Fitting an antibody to the VWFC domain of CCN2

A phenylalanine sits on a strand near the start of the VWFC domain of bovine CCN family member 2, just ahead of a pair of glycines. In this design run, an antibody Fv began with several light-chain side chains gathered around its ring. Every structure and outcome here was computed by prediction, not measured in an assay.

Target: APCVFGGTVYQSGESFQSSCKYQCTCLDGSVGCVPLCSVDVRLPSPDCPFPRRVKLPGKCCEEWVCD

Starting antibody: VH: QVQLVQSGAEVKKPGASVKVSCKASGYTFTSHAINWVRQATGQGLEWMGWIIPNSGYTGYAQKFQGRVTMTRNTSISTAYMELSSLRSEDTAVYYCARGGTKDTSGYFDYWGQGTTVTVSS VL: QSVLTQPPSVSAAPGQKVTISCSGSSSNIGFLDVSWYQQLPGTAPKLLIYDDYKRPSGIPDRFSGSKSGTSATLGITGLQTGDEADYYCGTWDTSLGDEYVFGGGTKLTVL

Here is the predicted structure of the unmutated complex.
């Protein structure tokens, strides 16, 4: 059976990416996804007083930015 | 030049049905989904559902399941949205909007001009 | 209540900058790409930003998009009176069987 995900129809067995952060597969009507980005355990630089995690243009994964 | 042209304004009584058309031009009609979105006066946008013109496959928002039917006629590049059992809260402007392909899903890049549907006794 | 939360209004003077927030969840903004739409008074919405940050042809670079976790932000610099409009964020939401959801909209006033 096909899958509906994010406004798109995928055939069973078809692989695709979601928001460039997830690798997904349609299997018999169900979508399973695994993350492509590293886990969020990385810490910001110690010399950054006000770190924030953001998704920057041209980057798939969130990165620390320093204010 | 991509264009979506909708049918004219409608005035309906409660309990009636309305069918709005959306004629596409300037691209291969079967290459993109058509979405339907409505907006009551002074209110926000509300997604109703979509149709894939090639297959005729549809998906409806749960709020409209059972009352909405989306169809198309690919030979004239036209999509249709029919809403039944109309109530006064269905008074709104109804838009069709072109959805993405597999590679461009997630946004609506061209919109029709809107069709005003007024439901009153 | 909208699935995606936006401030109802924002305002700033011509030439200044403004941001409009869009707060969602892991089933929508956290998982899928965000788009922004501009609706000028009396007109149909127009695509302003897609895929979180990309601009369609014809949209000036003073419009920008970004995302952090389950929140998205539209930035507008060099405000002009012609930017007075309603602004909507939108994305797919997988928690309710794959529906498209919009924010409640933000009215921008340029004074």
């Amino acid at each position: 059976a096909p899958c509906v995900f994010g406004g798109t129809v995928y055939q069973s067995g078809e692989s695709f990416q979601s928001s460039c952060k997830y690798q997904c597969t349609c299997l018999d009507g169900s979508v399973g996804c695994v993350p492509l980005c590293s886990v969020d355990v990385r810490l910001p630089s110690p010399d950054c007083p006000f770190p924030r995690r953001v998704k920057l243009p041209g980057k798939c994964c969130e990165e620390w930015v320093c204010d | 030049q991509v264009q979506l042209v909708q049918s004219g304004a409608e005035v309906k009584k409660p309990g009636a049905s309305v069918k709005v058309s959306c004629k596409a031009s300037g691209y291969t009609f079967t290459s993109h989904a058509i979405n339907w979105v409505r907006q009551a006066t002074g209110q926000g946008l509300e997604w109703m559902g979509w149709i894939i013109p090639n297959s005729g496959y549809t998906g409806y928002a749960q709020k409209f399941q059972g009352r909405v039917t989306m169809t198309r006629n690919t030979s004239i590049s036209t999509a249709y949205m029919e809403l039944s059992s109309l109530r006064s809260e269905d008074t709104a402007v109804y838009y069709c909007a072109r959805g993405g392909t597999k590679d461009t899903s997630g946004y609506f890049d061209y919109w029709g001009q809107g069709t005003t549907v007024t439901v009153s006794s | 209540q909208s699935v995606l939360t936006q401030p109802p209004s924002v305002s700033a003077a011509p030439g200044q900058k403004v941001t409009i927030s869009c707060s969602g969840s892991s089933s929508n903004i956290g998982f899928l790409d965000v788009s922004w739409y501009q609706q000028l008074p009396g007109t149909a919405p127009k695509l302003l930003i897609y895929d979180d940050y990309k601009r369609p042809s014809g949209i000036p670079d003073r419009f920008s998009g970004s995302k952090s976790g389950t929140s998205a932000t539209l930035g507008i610099t060099g405000l002009q009176t012609g930017d007075e409009a309603d602004y909507y964020c939108g994305t797919w939401d997988t928690s309710l069987g794959d529906e498209y959801v919009f924010g409640g909209g933000t009215k921008l006033t340029v004074l």

Numbering is sequential along each chain, with VH and VL marking the antibody's residues.

That phenylalanine, target F5, touched VL F31, L32, T94 and D98. VL W92 and D98 hydrogen-bonded to the backbone of the target's G6–G7 loop, while VH covered G7, T8 and V9. Farther along, VL D33 and D52 formed salt bridges with target K55. Each variant was built on the best design so far, the baseline, and compared with it.

Under VH I52L with VL W92Y, predicted binding was essentially unaffected, and the baseline stayed. The isoleucine had only grazed target V9, whereas the tryptophan had covered the glycine pair. The variant could not be placed reliably, so its contacts were unknown.

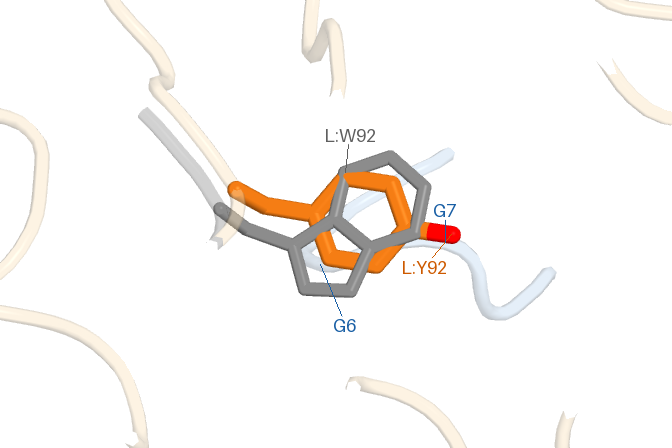
VL W92Y beside target G6 and G7, with the old side chain gray, the new one orange and target residues blue. Throughout, dashed lines are the polar contacts of just the one model drawn; the description keeps to bonds found in a majority of the models.

For the VL Y53T/W92T variant, predicted affinity fell. Two aromatics that had hydrogen-bonded to the target's backbone, at G58 and G6 respectively, became small threonines. No dependable pose emerged, but lost reach and packing surface were plausible causes.

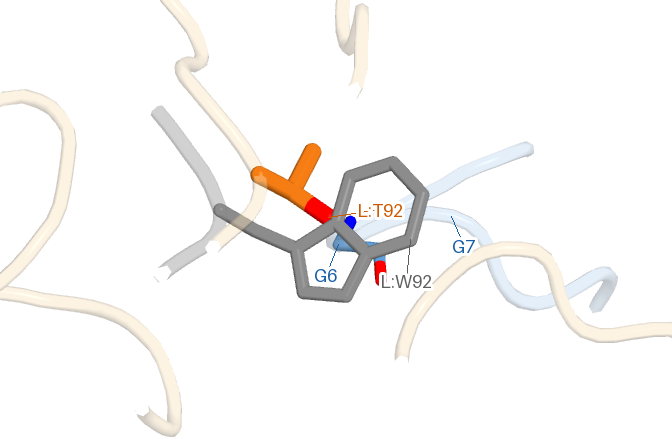
VL W92T beside target G6 and G7.

The VL F31W/L32Q variant was predicted to engage the target less strongly than the baseline did. VL F31 had nestled among target F5, Y22 and C33, with VL L32 also against F5. The new pose was uncertain; either a larger ring or a polar amide may have suited this greasy patch poorly.

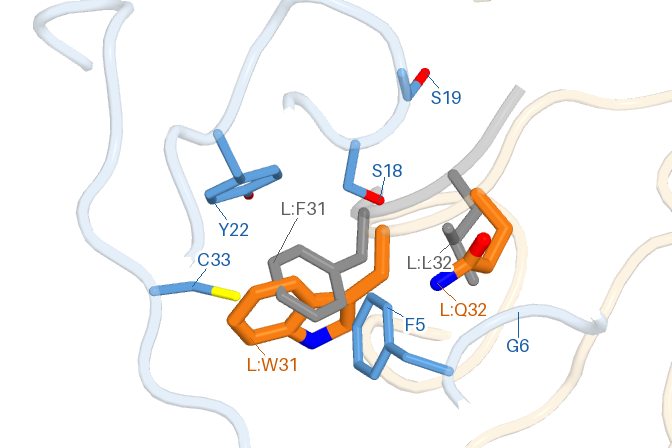
VL F31W/L32Q near target F5, S18, Y22 and C33.

Under VH I52L/T104R, predicted binding was slightly better, and this became the baseline. The leucine rested more fully against target V9, and the long arginine reached target T8, where threonine had made no lasting contact. VH S105 also gained a backbone hydrogen bond with target G7, although VH Y57 left V9.

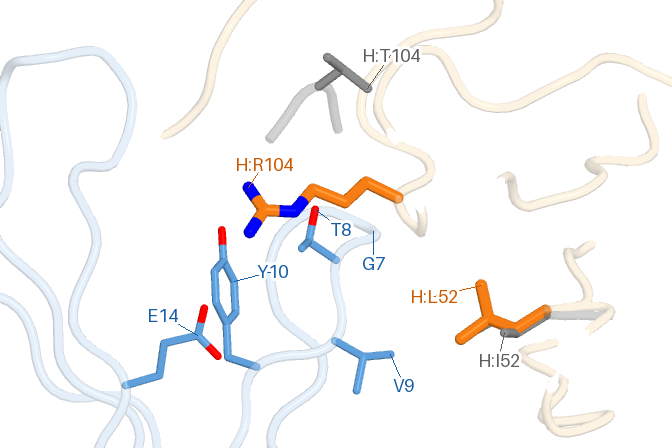
VH I52L/T104R near target T8 and V9, with the old binder laid onto the new pose.

For VH S105N with VL F31M, predicted affinity rose sharply, and both swaps were kept. Methionine retained the ring's contacts with target F5, Y22 and C33, while asparagine lay against target G7, as serine had. VH D103 gained a backbone hydrogen bond to target T8 as VH R104 left it. Flexible methionine may have fitted the patch better, but such similar contacts did not explain the size of the gain or identify its source.

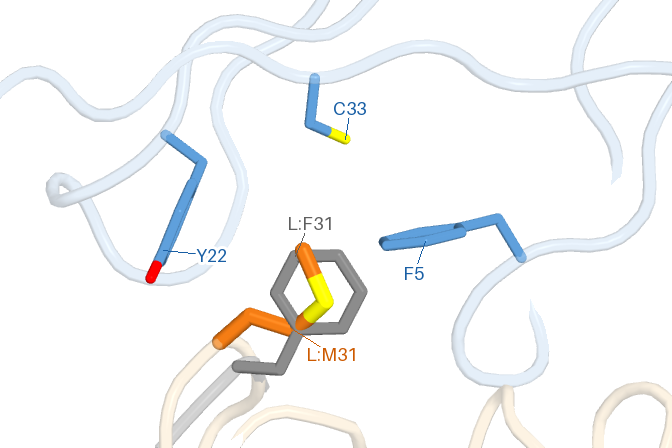
VL F31M among target F5, Y22 and C33.

The VL W92Y/T94F variant engaged the target less strongly in the prediction. Tyrosine still covered the glycines but lacked tryptophan's hydrogen bond to target G6. The new phenylalanine touched target F5 while VL M31 lost it, suggesting crowding around that ring.

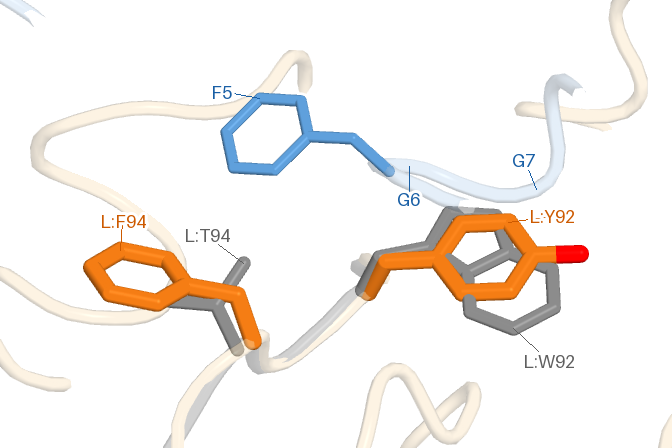
VL W92Y/T94F beside target F5, G6 and G7.

Under VH W50I/D103N, predicted binding was worse. Isoleucine scarcely reached target G7, which the broad tryptophan had covered, and VH 103 traded its hydrogen bond to target T8 for one to Y10. A salt bridge from VH K102 to target E14 apparently did not compensate.

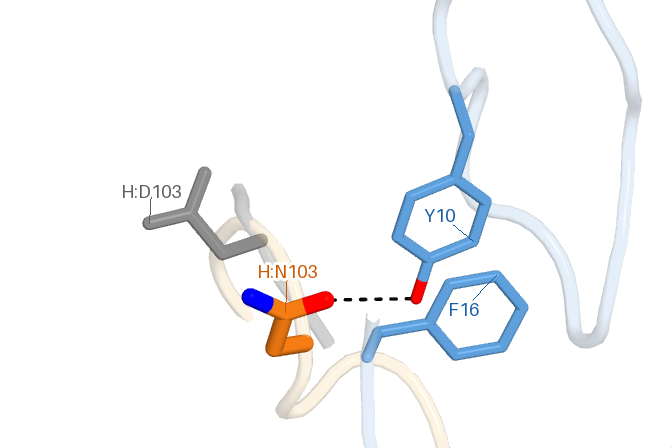
VH D103N near target Y10 and F16, with the old binder laid onto the new pose.

For VH Y107G with VL W92Y, computed affinity fell. The hydrogen bond from VL 92 to target G6 disappeared again, and VH N105 slipped off G7. VH Y107 had no stable target contact, but a glycine there may have loosened its loop.

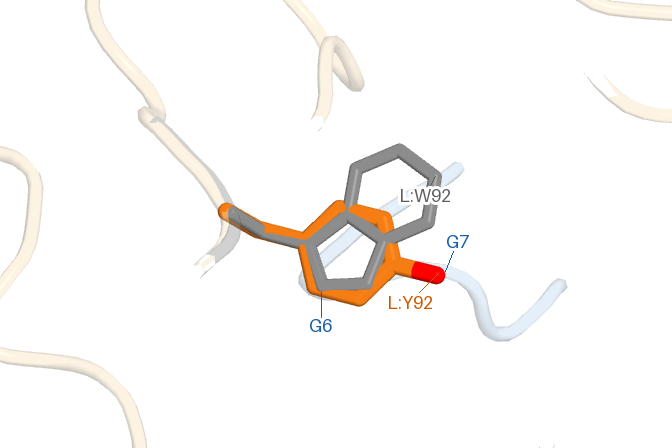
VL W92Y against target G6 and G7.

The variant combining VH H32Y/D109G and VL T94V/G97N was predicted to engage the target about as strongly as the baseline, and was not kept. Valine, similar in shape to threonine, preserved the contact with target F5. The other positions made no lasting contact before or after.

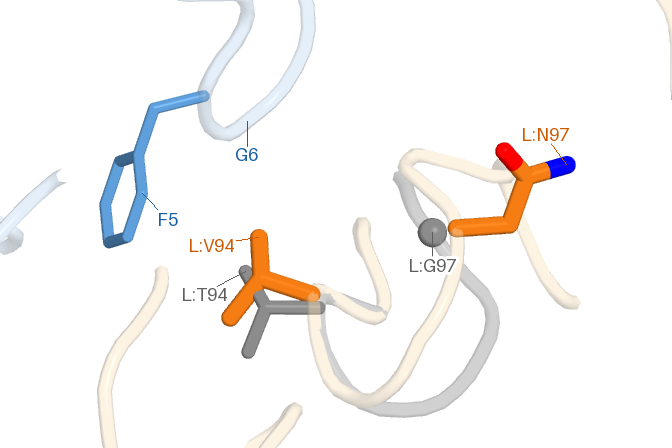
VL T94V/G97N near target F5 and G6.

Under VH N105Y with VL M31V, predicted binding was far worse, and no reliable pose was found. Tyrosine may have been too bulky beside target G7, or short, branched valine unable to span target F5, Y22 and C33 as methionine had.

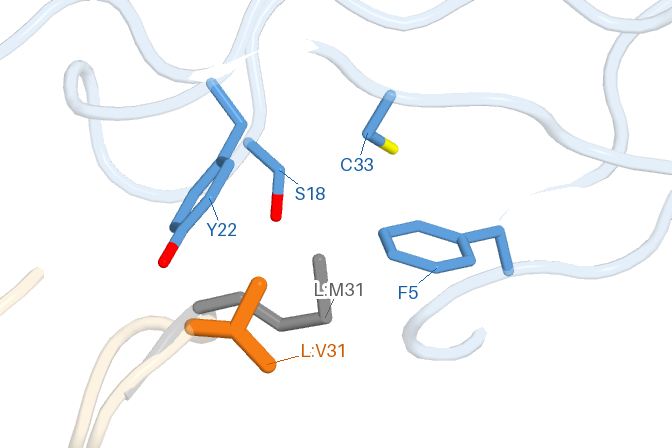
VL M31V with target F5, S18, Y22 and C33.

For VH N105L with VL L32K, predicted affinity fell steeply. The swaps removed an amide beside target G7 and put a charge where leucine had touched target F5 and G6. Burying a lysine is generally costly, though without a trustworthy pose that explanation remained a guess.

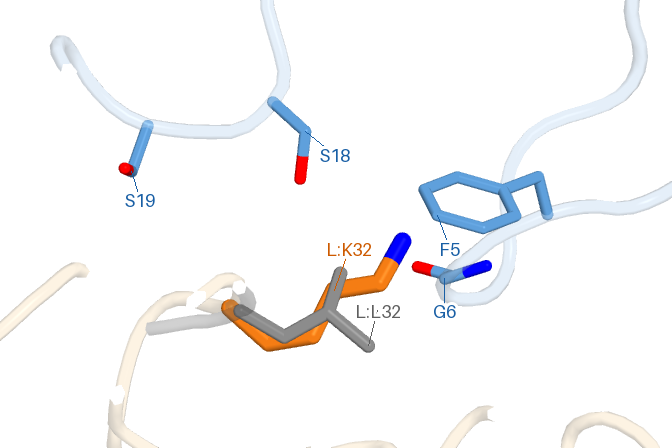
VL L32K near target F5, G6, S18 and S19.

The VL G30Q/L32Q variant was expected to bind less strongly than the baseline. VL Q30 added a hydrogen bond to target Y22, which glycine had only brushed, but VL Q32 lost target G6 while keeping F5. This again hinted that VL 32 was better left nonpolar.

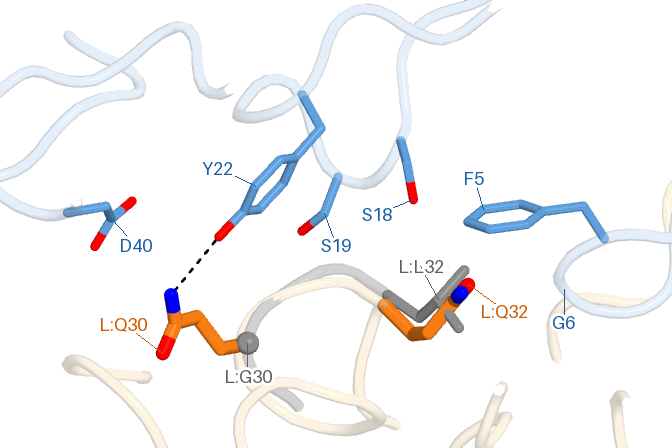
VL G30Q/L32Q near target F5, G6 and Y22.

Under VH H32Y/G99A with VL T94V/G97N, predicted binding was about the same, so the baseline stood. Valine again took threonine's place against target F5, and the other swapped residues still had no steady hold on the target.

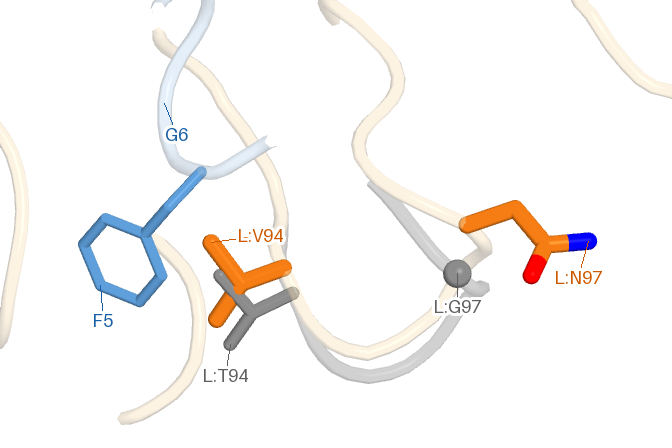
VL T94V/G97N beside target F5 and G6.

For VH Y57L/G99A/D109G with VL T94V, predicted affinity rose slightly, and all four swaps entered the baseline. VH 57 gave up target V4 and only grazed V9, VL V94 stayed on target F5, and VH 99 and 109 made no steady contact. VH Y57L alone had not appeared in the level variants, but its companions differed too. The contacts, mostly losses, did not explain the gain.

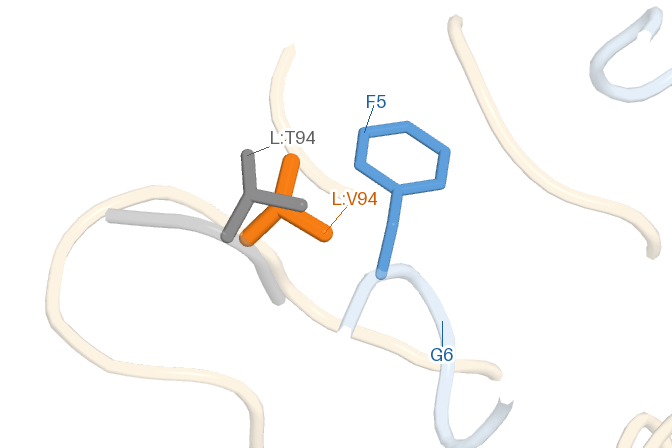
VL T94V beside target F5 and G6.

The VL M31L/D98G variant was predicted to engage the target far less strongly. The aspartate had touched target V4, F5 and G6 and hydrogen-bonded to the backbone of both glycines, so removing its side chain probably cost an anchor. With the pose unresolved, a poor fit of branched leucine in methionine's patch was also possible.

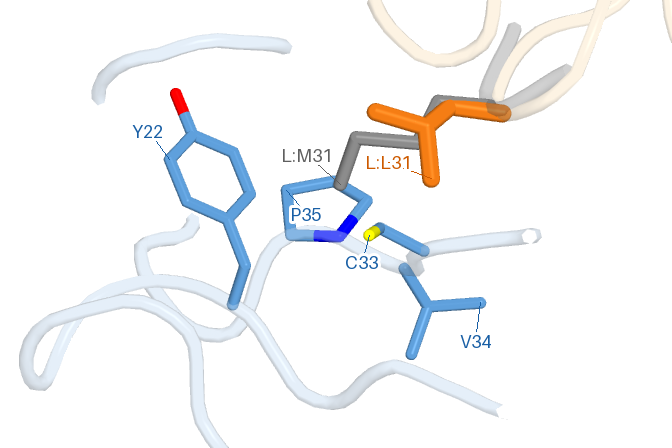
VL M31L near target Y22, C33, V34 and P35, with the old binder laid onto the new pose.

Under VH R104I with VL W92Y, modelled binding was far worse. Arginine had rested on target T8 in this baseline, and isoleucine hardly reached it. Tyrosine again lacked the bond to target G6, and VL M31 lost target C33. Earlier variants with VL W92Y had suffered less, suggesting that losing the arginine contributed.

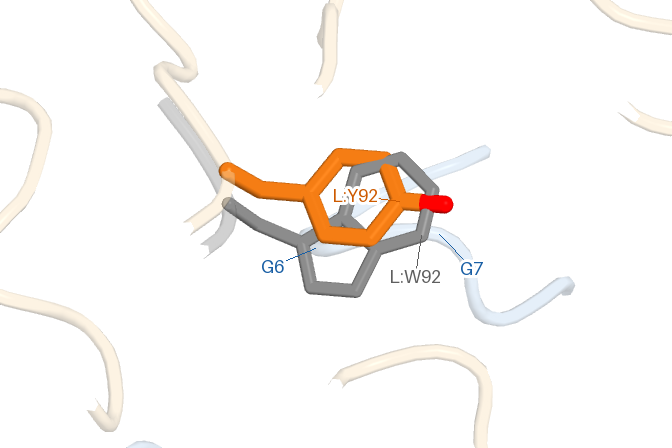
VL W92Y next to target G6 and G7.

For the VL W92Q/D98Y variant, predicted affinity dropped sharply. Both side chains that had hydrogen-bonded to the target's glycine loop were replaced at once. That plausibly released the loop, though the new arrangement was too uncertain to read.

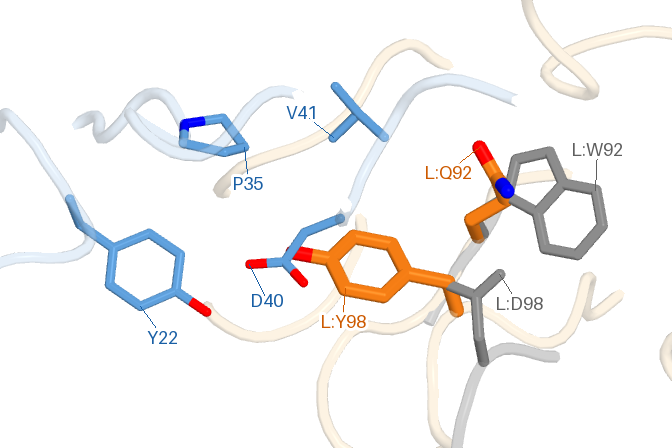
VL W92Q/D98Y with target Y22, P35, D40 and V41, with the old binder laid onto the new pose.

The VH L52Y/N105P variant was predicted to engage the target less strongly. Tyrosine met target V9 more fully than leucine had and bonded to the G7 backbone. Proline touched target G7 and T8 but, having no backbone NH, could no longer donate a hydrogen bond, and the backbone bond to T8 disappeared. That loss or a stiffened loop may have outweighed the added contacts.

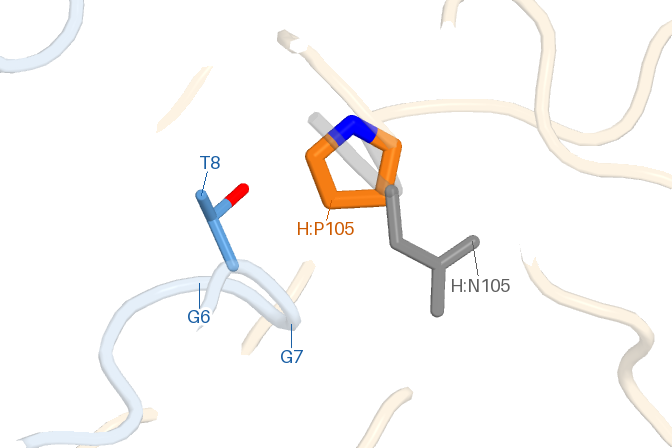
VH N105P beside target G6, G7 and T8.

The best design overall carried VH I52L/Y57L/G99A/T104R/S105N/D109G and VL F31M/T94V. It was predicted to bind far better than the starting antibody, with moderate confidence in the modelled interface.

Final antibody: VH: QVQLVQSGAEVKKPGASVKVSCKASGYTFTSHAINWVRQATGQGLEWMGWILPNSGLTGYAQKFQGRVTMTRNTSISTAYMELSSLRSEDTAVYYCARAGTKDRNGYFGYWGQGTTVTVSS VL: QSVLTQPPSVSAAPGQKVTISCSGSSSNIGMLDVSWYQQLPGTAPKLLIYDDYKRPSGIPDRFSGSKSGTSATLGITGLQTGDEADYYCGTWDVSLGDEYVFGGGTKLTVL

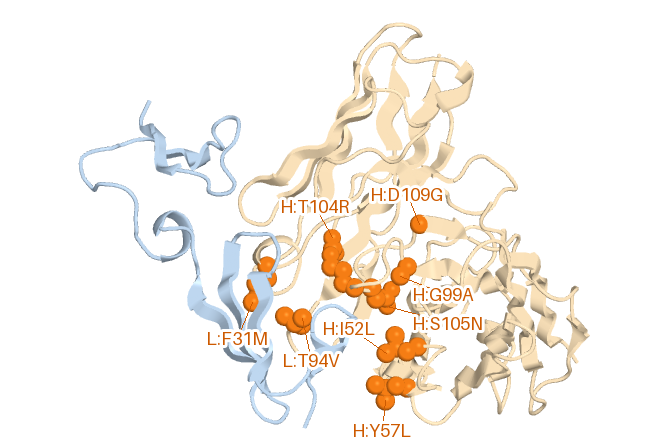
The whole final complex, with the target pale blue, the binder pale orange and side chains that differ from the start as orange spheres.

The predictions favored a binder that covered the target's F5, Y22 and C33 patch with moderately sized side chains: methionine at VL 31, leucine at VL 32, and valine or threonine at VL 94. Because the target's G6 and G7 offer only backbone, they were best served by partners that both packed and hydrogen-bonded, VL W92 and D98. Alongside these, a compact polar asparagine at VH 105 and a long arginine at VH 104 held target G7 and T8, while VL D33, K67 and S68 supplied hydrogen bonds to target S19 and E62.

The swaps always came in groups, so each preference is an inference. Still, the predictions argued against polar or charged residues at VL 32, bulky rings crowding target F5, hydrophobic residues or proline at VH 105, and giving up the backbone grip of VL W92 and D98. Extra contacts at the edge of the site did not make up for disturbing its centre.